The target was a PepSY domain-containing protein from Mesorhizobium sp. YM1C-6-2.

Target sequence: MTANPAPAQNFCAARAEMVKSLADKFKENPTAVGQIDGSAVIEVFVSEKGSWTILATDTNGQSCVVSAGEGFEFNVAALGEGA

Starting nanobody, numbered sequentially along the chain: QVQLVESGGGLVQPGGSLRLSCAASRSISDSLAAGWYRQAPGKERESVASHIYGASPEYADSVKGRFTISRDNAKNTVYLQMNSLKPEDTAVYYCTTLYPDEGSQSWGQGTQVTVSS

Every structure and ranking here was computed, and none was measured in an experiment.

Round 1 made the edit I52E in CDR2, and it ranked lower than the starting design, which remained the baseline. The binder's Ile52 had rested against the target's Phe11, Ala13 and Met18, whereas the glutamate variant could not be placed reliably. Burying a carboxylate in that hydrophobic patch was probably too costly.

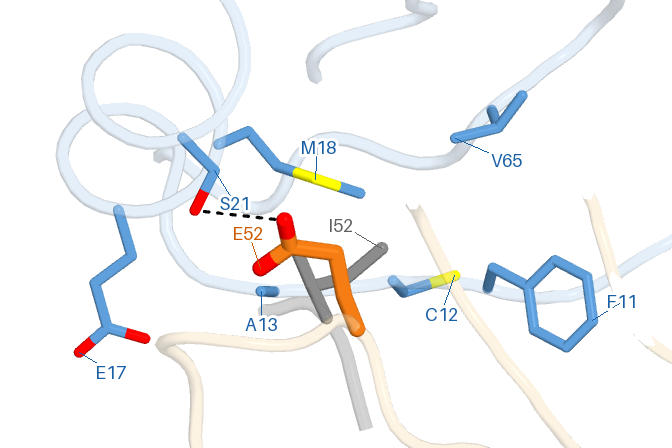
I52E near the target's Phe11, Ala13 and Met18, with the old side chain in gray, the new one in orange and target residues in blue. Here and below, any dashes link polar atoms that lie close in one sampled model; the text goes by what most predictions agree on, which may be fewer bonds.

In round 2, L98G in CDR3 ranked far worse. Leu98 had covered the target's Phe11 and Val65, and without it no dependable binding mode emerged. Glycine would leave those nonpolar surfaces uncovered and might also loosen the loop.

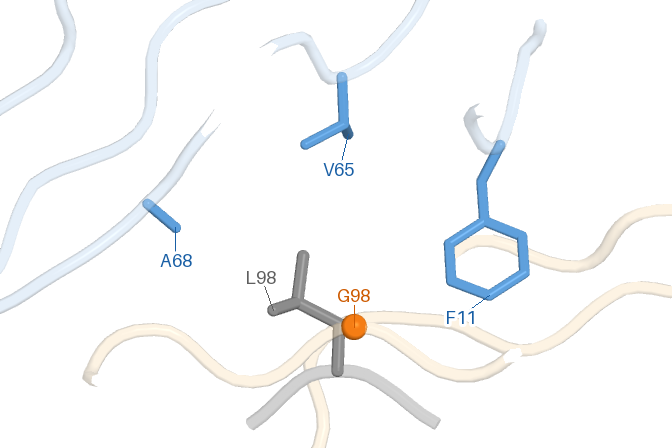
L98G with the target's Phe11, Val65 and Ala68.

Round 3 combined D30P, S56R and S104N and ranked about level, so the baseline stayed. Before and after, binder position 30 only grazed the target's Lys25 and Phe26, position 56 grazed its Glu17, and position 104 made no lasting contact. Such peripheral sites apparently had room for change, although the binder's Tyr37 stopped resting against the target's Gln9.

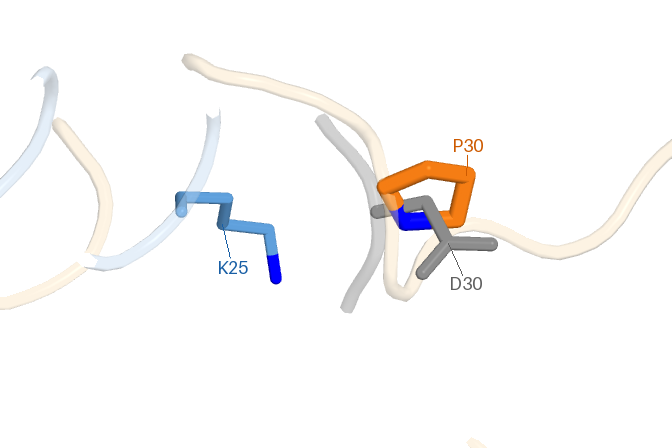
D30P beside the target's Lys25.

G35P with S104N, in round 4, ranked much lower. The binder's Gly35 had sat just within reach of the target's Phe11, and the variant's placement was uncertain. Since S104N had been tolerated in the previous combination, proline was the likelier cause, perhaps by distorting the strand at the end of CDR1.

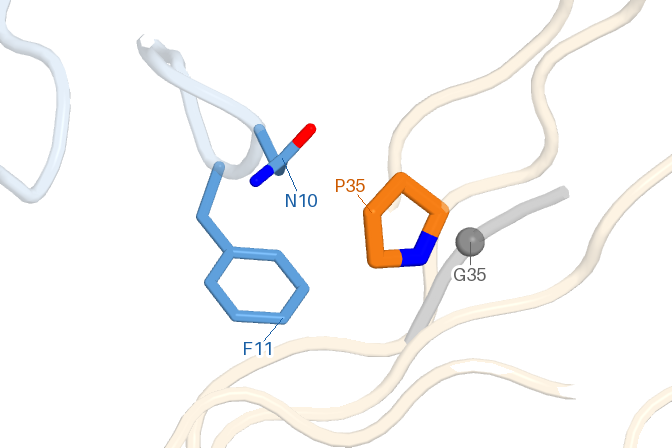
G35P next to the target's Asn10 and Phe11.

Round 5 paired A34Y with G103R and ranked worse. The binder's Ala34 had only brushed the target's Phe11, and Gly103 its Ala68. No trustworthy complex was predicted with the larger side chains. Crowding was plausible, but such faint contacts could not show which edit mattered.

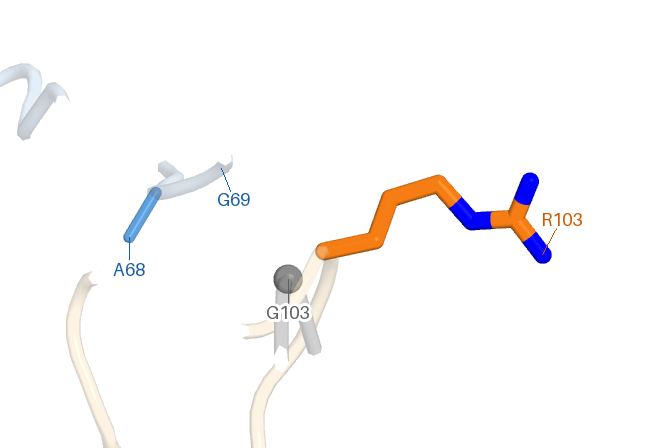
G103R near the target's Ala68 and Gly69.

The edits of round 6, I52K and D101E, ranked far lower and left the binding mode unresolved. Lysine put a charge where Ile52 had met the target's Phe11, Ala13 and Met18. Asp101 in CDR3 had lain against the target's like-charged Glu70, a mismatch that glutamate would not relieve. Together with round 1, this suggested that position 52 disliked either charge, though lysine was not tested alone.

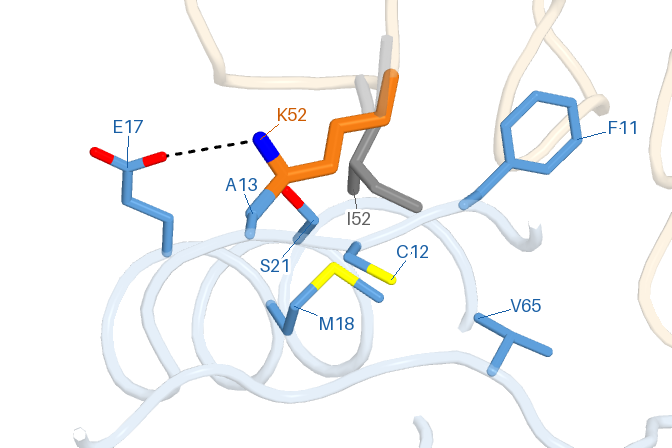
I52K among the target's Phe11, Ala13 and Met18.

Round 7 introduced G54L and P100I, which ranked higher and became the baseline. In CDR2, Gly54 had made no consistent contact, while Leu54 lay along the target's helix at Lys20 and Asp24. In CDR3, Pro100 had touched the target's Phe26; Ile100 kept that contact, reached Ala68 and formed a backbone-to-backbone hydrogen bond with Gly69. Replacing proline frees a backbone NH, which may have allowed that pairing. Either edit, or both, could have supplied the gain.

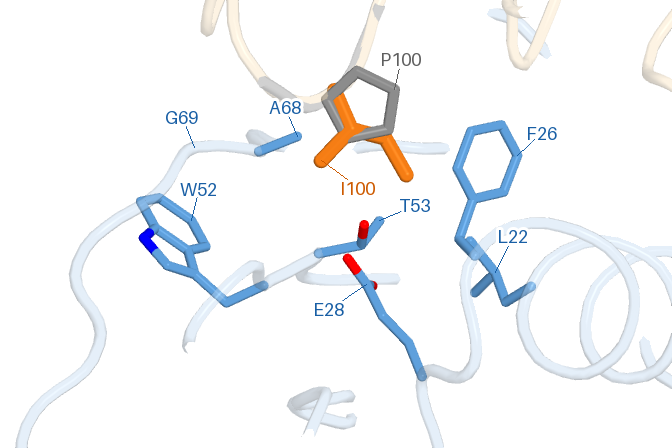
P100I with the target's Phe26, Ala68 and Gly69.

A33R ranked much worse in round 8. Ala33 in CDR1 had sat directly against the target's Phe11, and the arginine variant found no convincing position on the target. A space suited to a methyl group probably could not take a long, charged side chain.

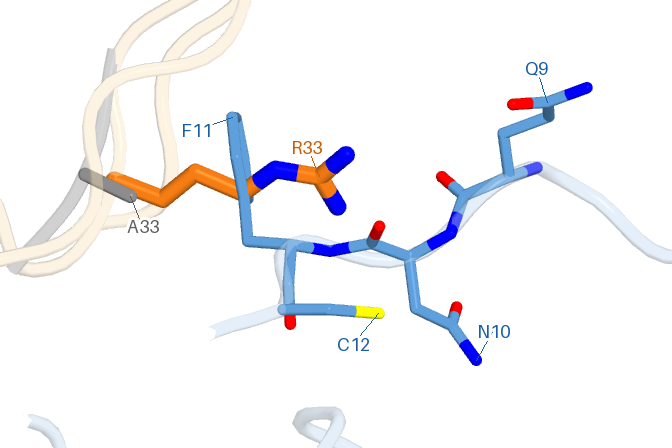
A33R laid onto the earlier design's pose, near the target's Gln9, Asn10, Phe11 and Cys12.

Round 9 tried G35S alone, and it ranked far below the baseline. Ser35 pressed against the target's Phe11, which glycine had only skimmed, but the binder's Ser50 lost its own contact with that ring. The binder's Tyr37 gave up its contact and hydrogen bond with the target's Gln9 and met Pro7 instead, while Leu54 gained contact and a backbone hydrogen bond with the target's Ser21. Even a small side chain here seemed to disturb the seating of Phe11.

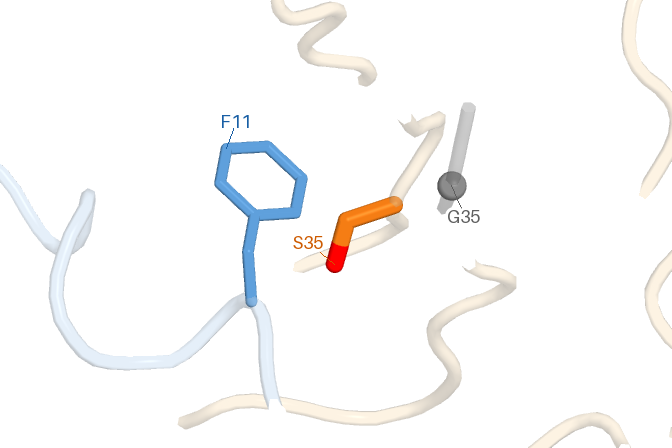
G35S beside the target's Phe11.

In round 10, E58R, L98F and Q105M together ranked better, and all were carried forward. Arg58 in CDR2 kept glutamate's hydrogen bond to the target's Gln62, and also lay against Cys12 and bonded to its backbone. Phe98 retained leucine's contacts with the target's Phe11 and Val65 and extended to Ala68. Met105 in CDR3 touched Phe11 as glutamine had, with a less polar side chain. Elsewhere, the binder's Tyr37 lost its hydrogen bond to the target's Gln9, and Asp101 no longer held its charge close to the target's Glu70. Fuller hydrophobic coverage and arginine's reach were both plausible contributors.

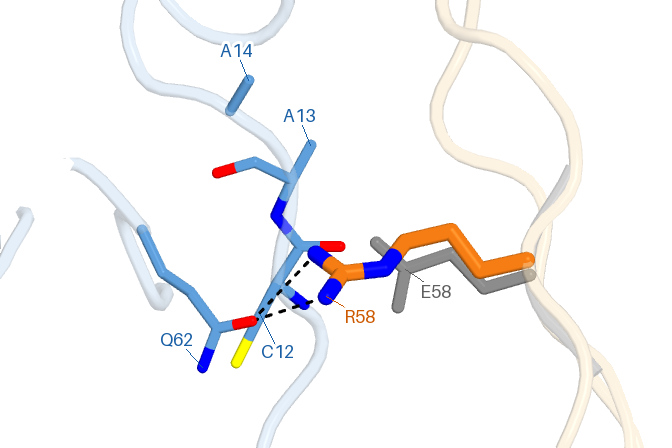
E58R with the target's Cys12, Ala13, Ala14 and Gln62.

Y53H and I100F made up round 11, which ranked far lower, with no reliable model of the complex. Tyr53 in CDR2 had leaned on the target's Lys25 and made a backbone hydrogen bond to Ser21. Ile100 had fitted against the target's Phe26 and Ala68 while pairing with Gly69. A rigid ring at position 100 might have upset that fit, but histidine's part could not be separated.

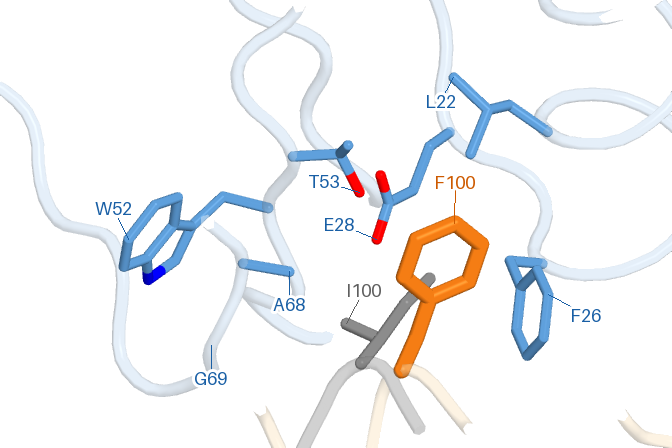
I100F near the target's Phe26, Ala68 and Gly69.

Round 12 brought L32V, A55H and R58H, and ranked much worse. The binder's Leu32 had reached the target's Leu22 and Phe26, Ala55 had sat against its Glu17, and Arg58 had bonded to its Cys12 and Gln62. The variant could not be positioned with confidence. Shortening two contacting side chains while enlarging a third offered several possible causes.

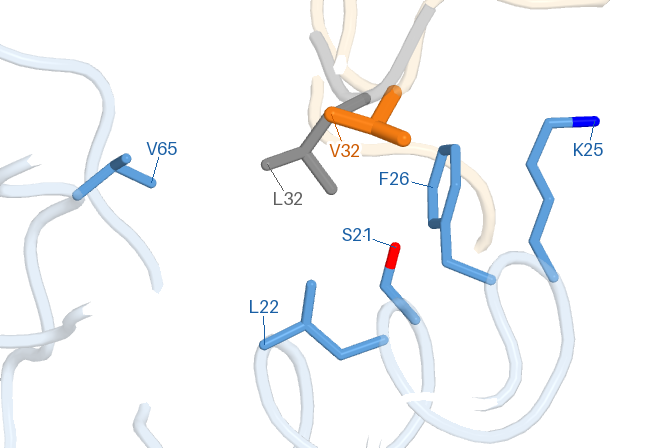
L32V laid onto the earlier design's pose, with the target's Leu22, Lys25 and Phe26.

G35H plus S56R ranked far worse in round 13 and gave no settled binding mode. Histidine added bulk where the binder's Gly35 bordered the target's Phe11, a site that had not tolerated even serine. In this baseline, Ser56 hydrogen-bonded to the target's Glu17 through both backbone and side chain, so replacing it may have cost more than in round 3.

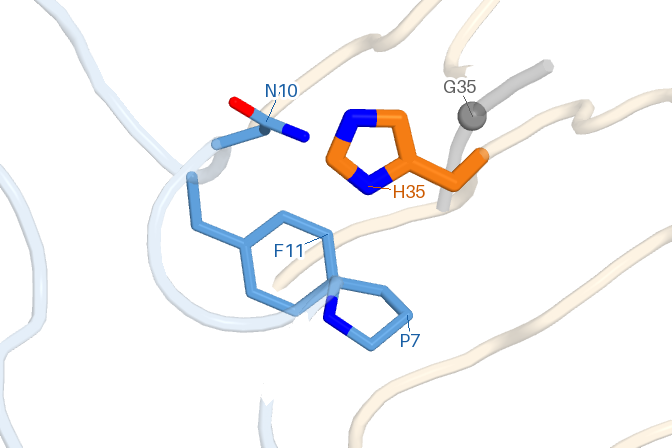
G35H near the target's Pro7, Asn10 and Phe11.

Round 14, S31A in CDR1, left the ranking essentially unchanged and was not kept. Serine and alanine both made only glancing contact with the target's Phe26, so the hydroxyl seemed to contribute little.

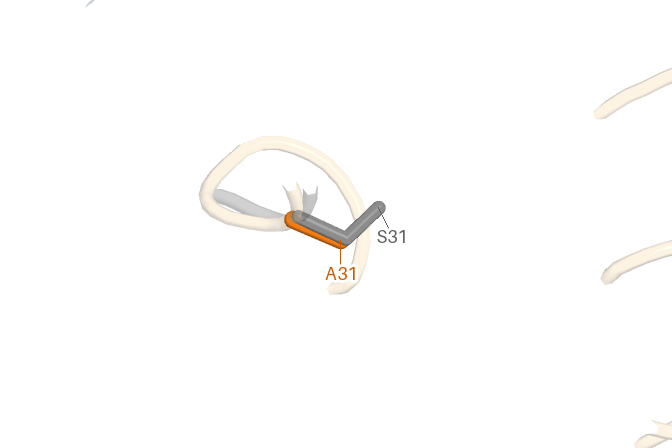
S31A, with no target residue close enough to be drawn.

With A33D, F98Y and D101L, round 15 ranked far lower, and the predicted placement became unreliable. The binder's Ala33 and Phe98 had both touched the target's Phe11, with Phe98 also covering Val65 and Ala68. The edits brought a charge and a hydroxyl to this nonpolar area, either of which could have been costly. The effect of leucine replacing Asp101 beside the target's Glu70 could not be isolated.

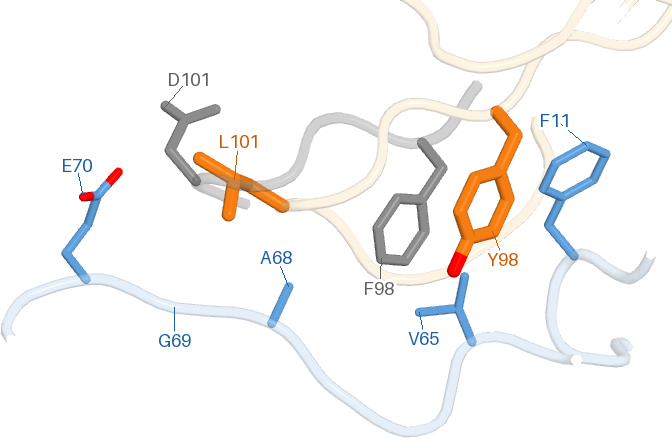
F98Y and D101L with the target's Phe11, Val65, Ala68, Gly69 and Glu70.

In round 16, G35R and A55V ranked much worse and yielded no credible complex. The binder's Gly35 had bordered the target's Phe11, and Ala55 had rested on its Glu17. Valine might have crowded the helix, but the earlier results at position 35 made arginine the stronger suspect.

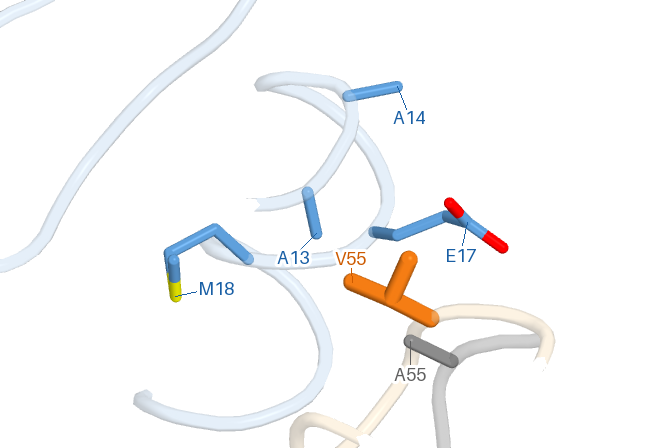
A55V laid onto the earlier design's pose, near the target's Ala13, Ala14, Glu17 and Met18.

Round 17 made the single edit Y53T, which ranked higher and became the baseline. The binder's Thr53 kept the backbone hydrogen bond to the target's Ser21 but gave up tyrosine's contact with Lys25. The binder's Tyr37 gained a hydrogen bond to the backbone of the target's Asn10, while Ile52 lost contact with the target's Cys12 and Leu54 with its Lys20. The smaller residue may have let the binder settle differently, though the contacts did not clearly explain the gain.

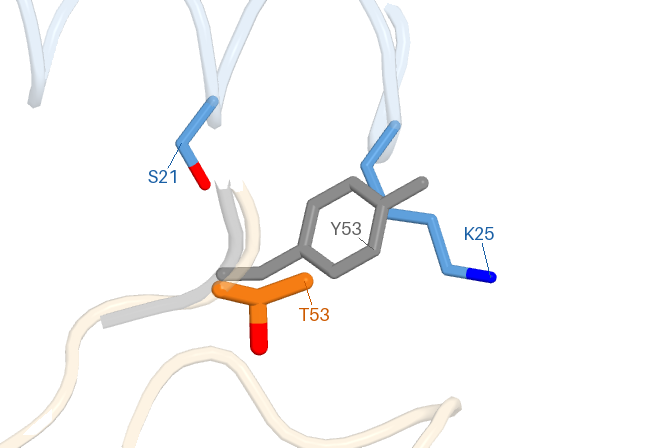
Y53T beside the target's Ser21 and Lys25.

S29G and D101F ranked lower in round 18. Gly29 in CDR1 preserved serine's backbone hydrogen bond to the target's Lys25, and Phe101 lay against the target's Glu70 as aspartate had. The binder's Ile100 added contact with the target's Gly69, but Tyr37 lost its bond to the target's Asn10. That loss, a floppier CDR1 or a poorly suited ring beside a carboxylate could each have contributed.

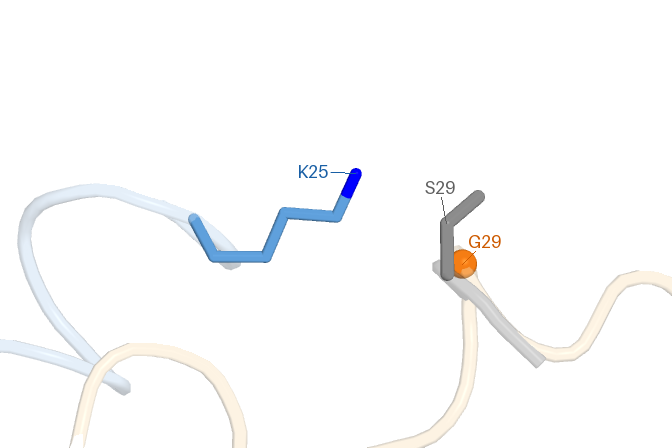
S29G next to the target's Lys25.

The best design was therefore the one from round 17, carrying Y53T, G54L, E58R, L98F, P100I and Q105M. It ranked far better than the start, and its interface was predicted with confidence.

Final sequence: QVQLVESGGGLVQPGGSLRLSCAASRSISDSLAAGWYRQAPGKERESVASHITLASPRYADSVKGRFTISRDNAKNTVYLQMNSLKPEDTAVYYCTTFYIDEGSMSWGQGTQVTVSS

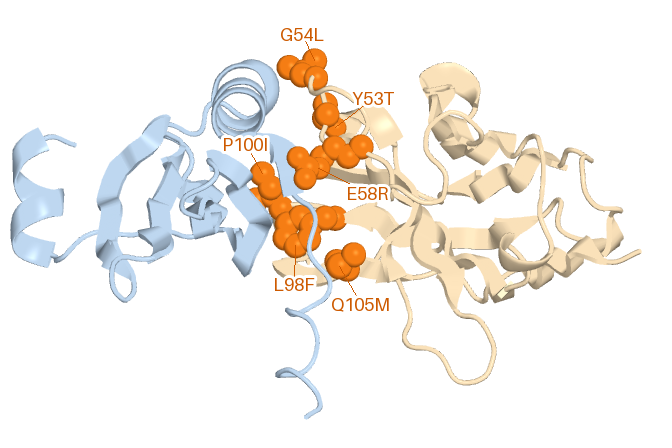
The final complex, with the target in pale blue, the binder in pale orange and the side chains that differ from the start as orange spheres.

Above all, the predictions favored a close, largely nonpolar enclosure for the target's Phe11, formed by the binder's Ala33, Ser50, Ile52, Thr96, Phe98 and Met105. They preferred glycine at 35, a small residue at 33, and substantial hydrophobic side chains at 52 and 98. The binder's Leu32, Phe98 and Ile100 covered the adjoining target surface of Leu22, Phe26, Val65 and Ala68.

Around that core, the favored design anchored itself with hydrogen bonds: binder Ser29 to target Lys25, Tyr37 to Asn10, Thr53 to Ser21, Ser56 to Glu17, Arg58 to Cys12 and Gln62, and Ile100 to Gly69. Along the target's helix, threonine was preferred to tyrosine at binder position 53, next to Leu54 and a small Ala55. The changes to avoid, by these predictions, were charges at 33 or 52, removal of the side chain at 98, and any added side chain at 35.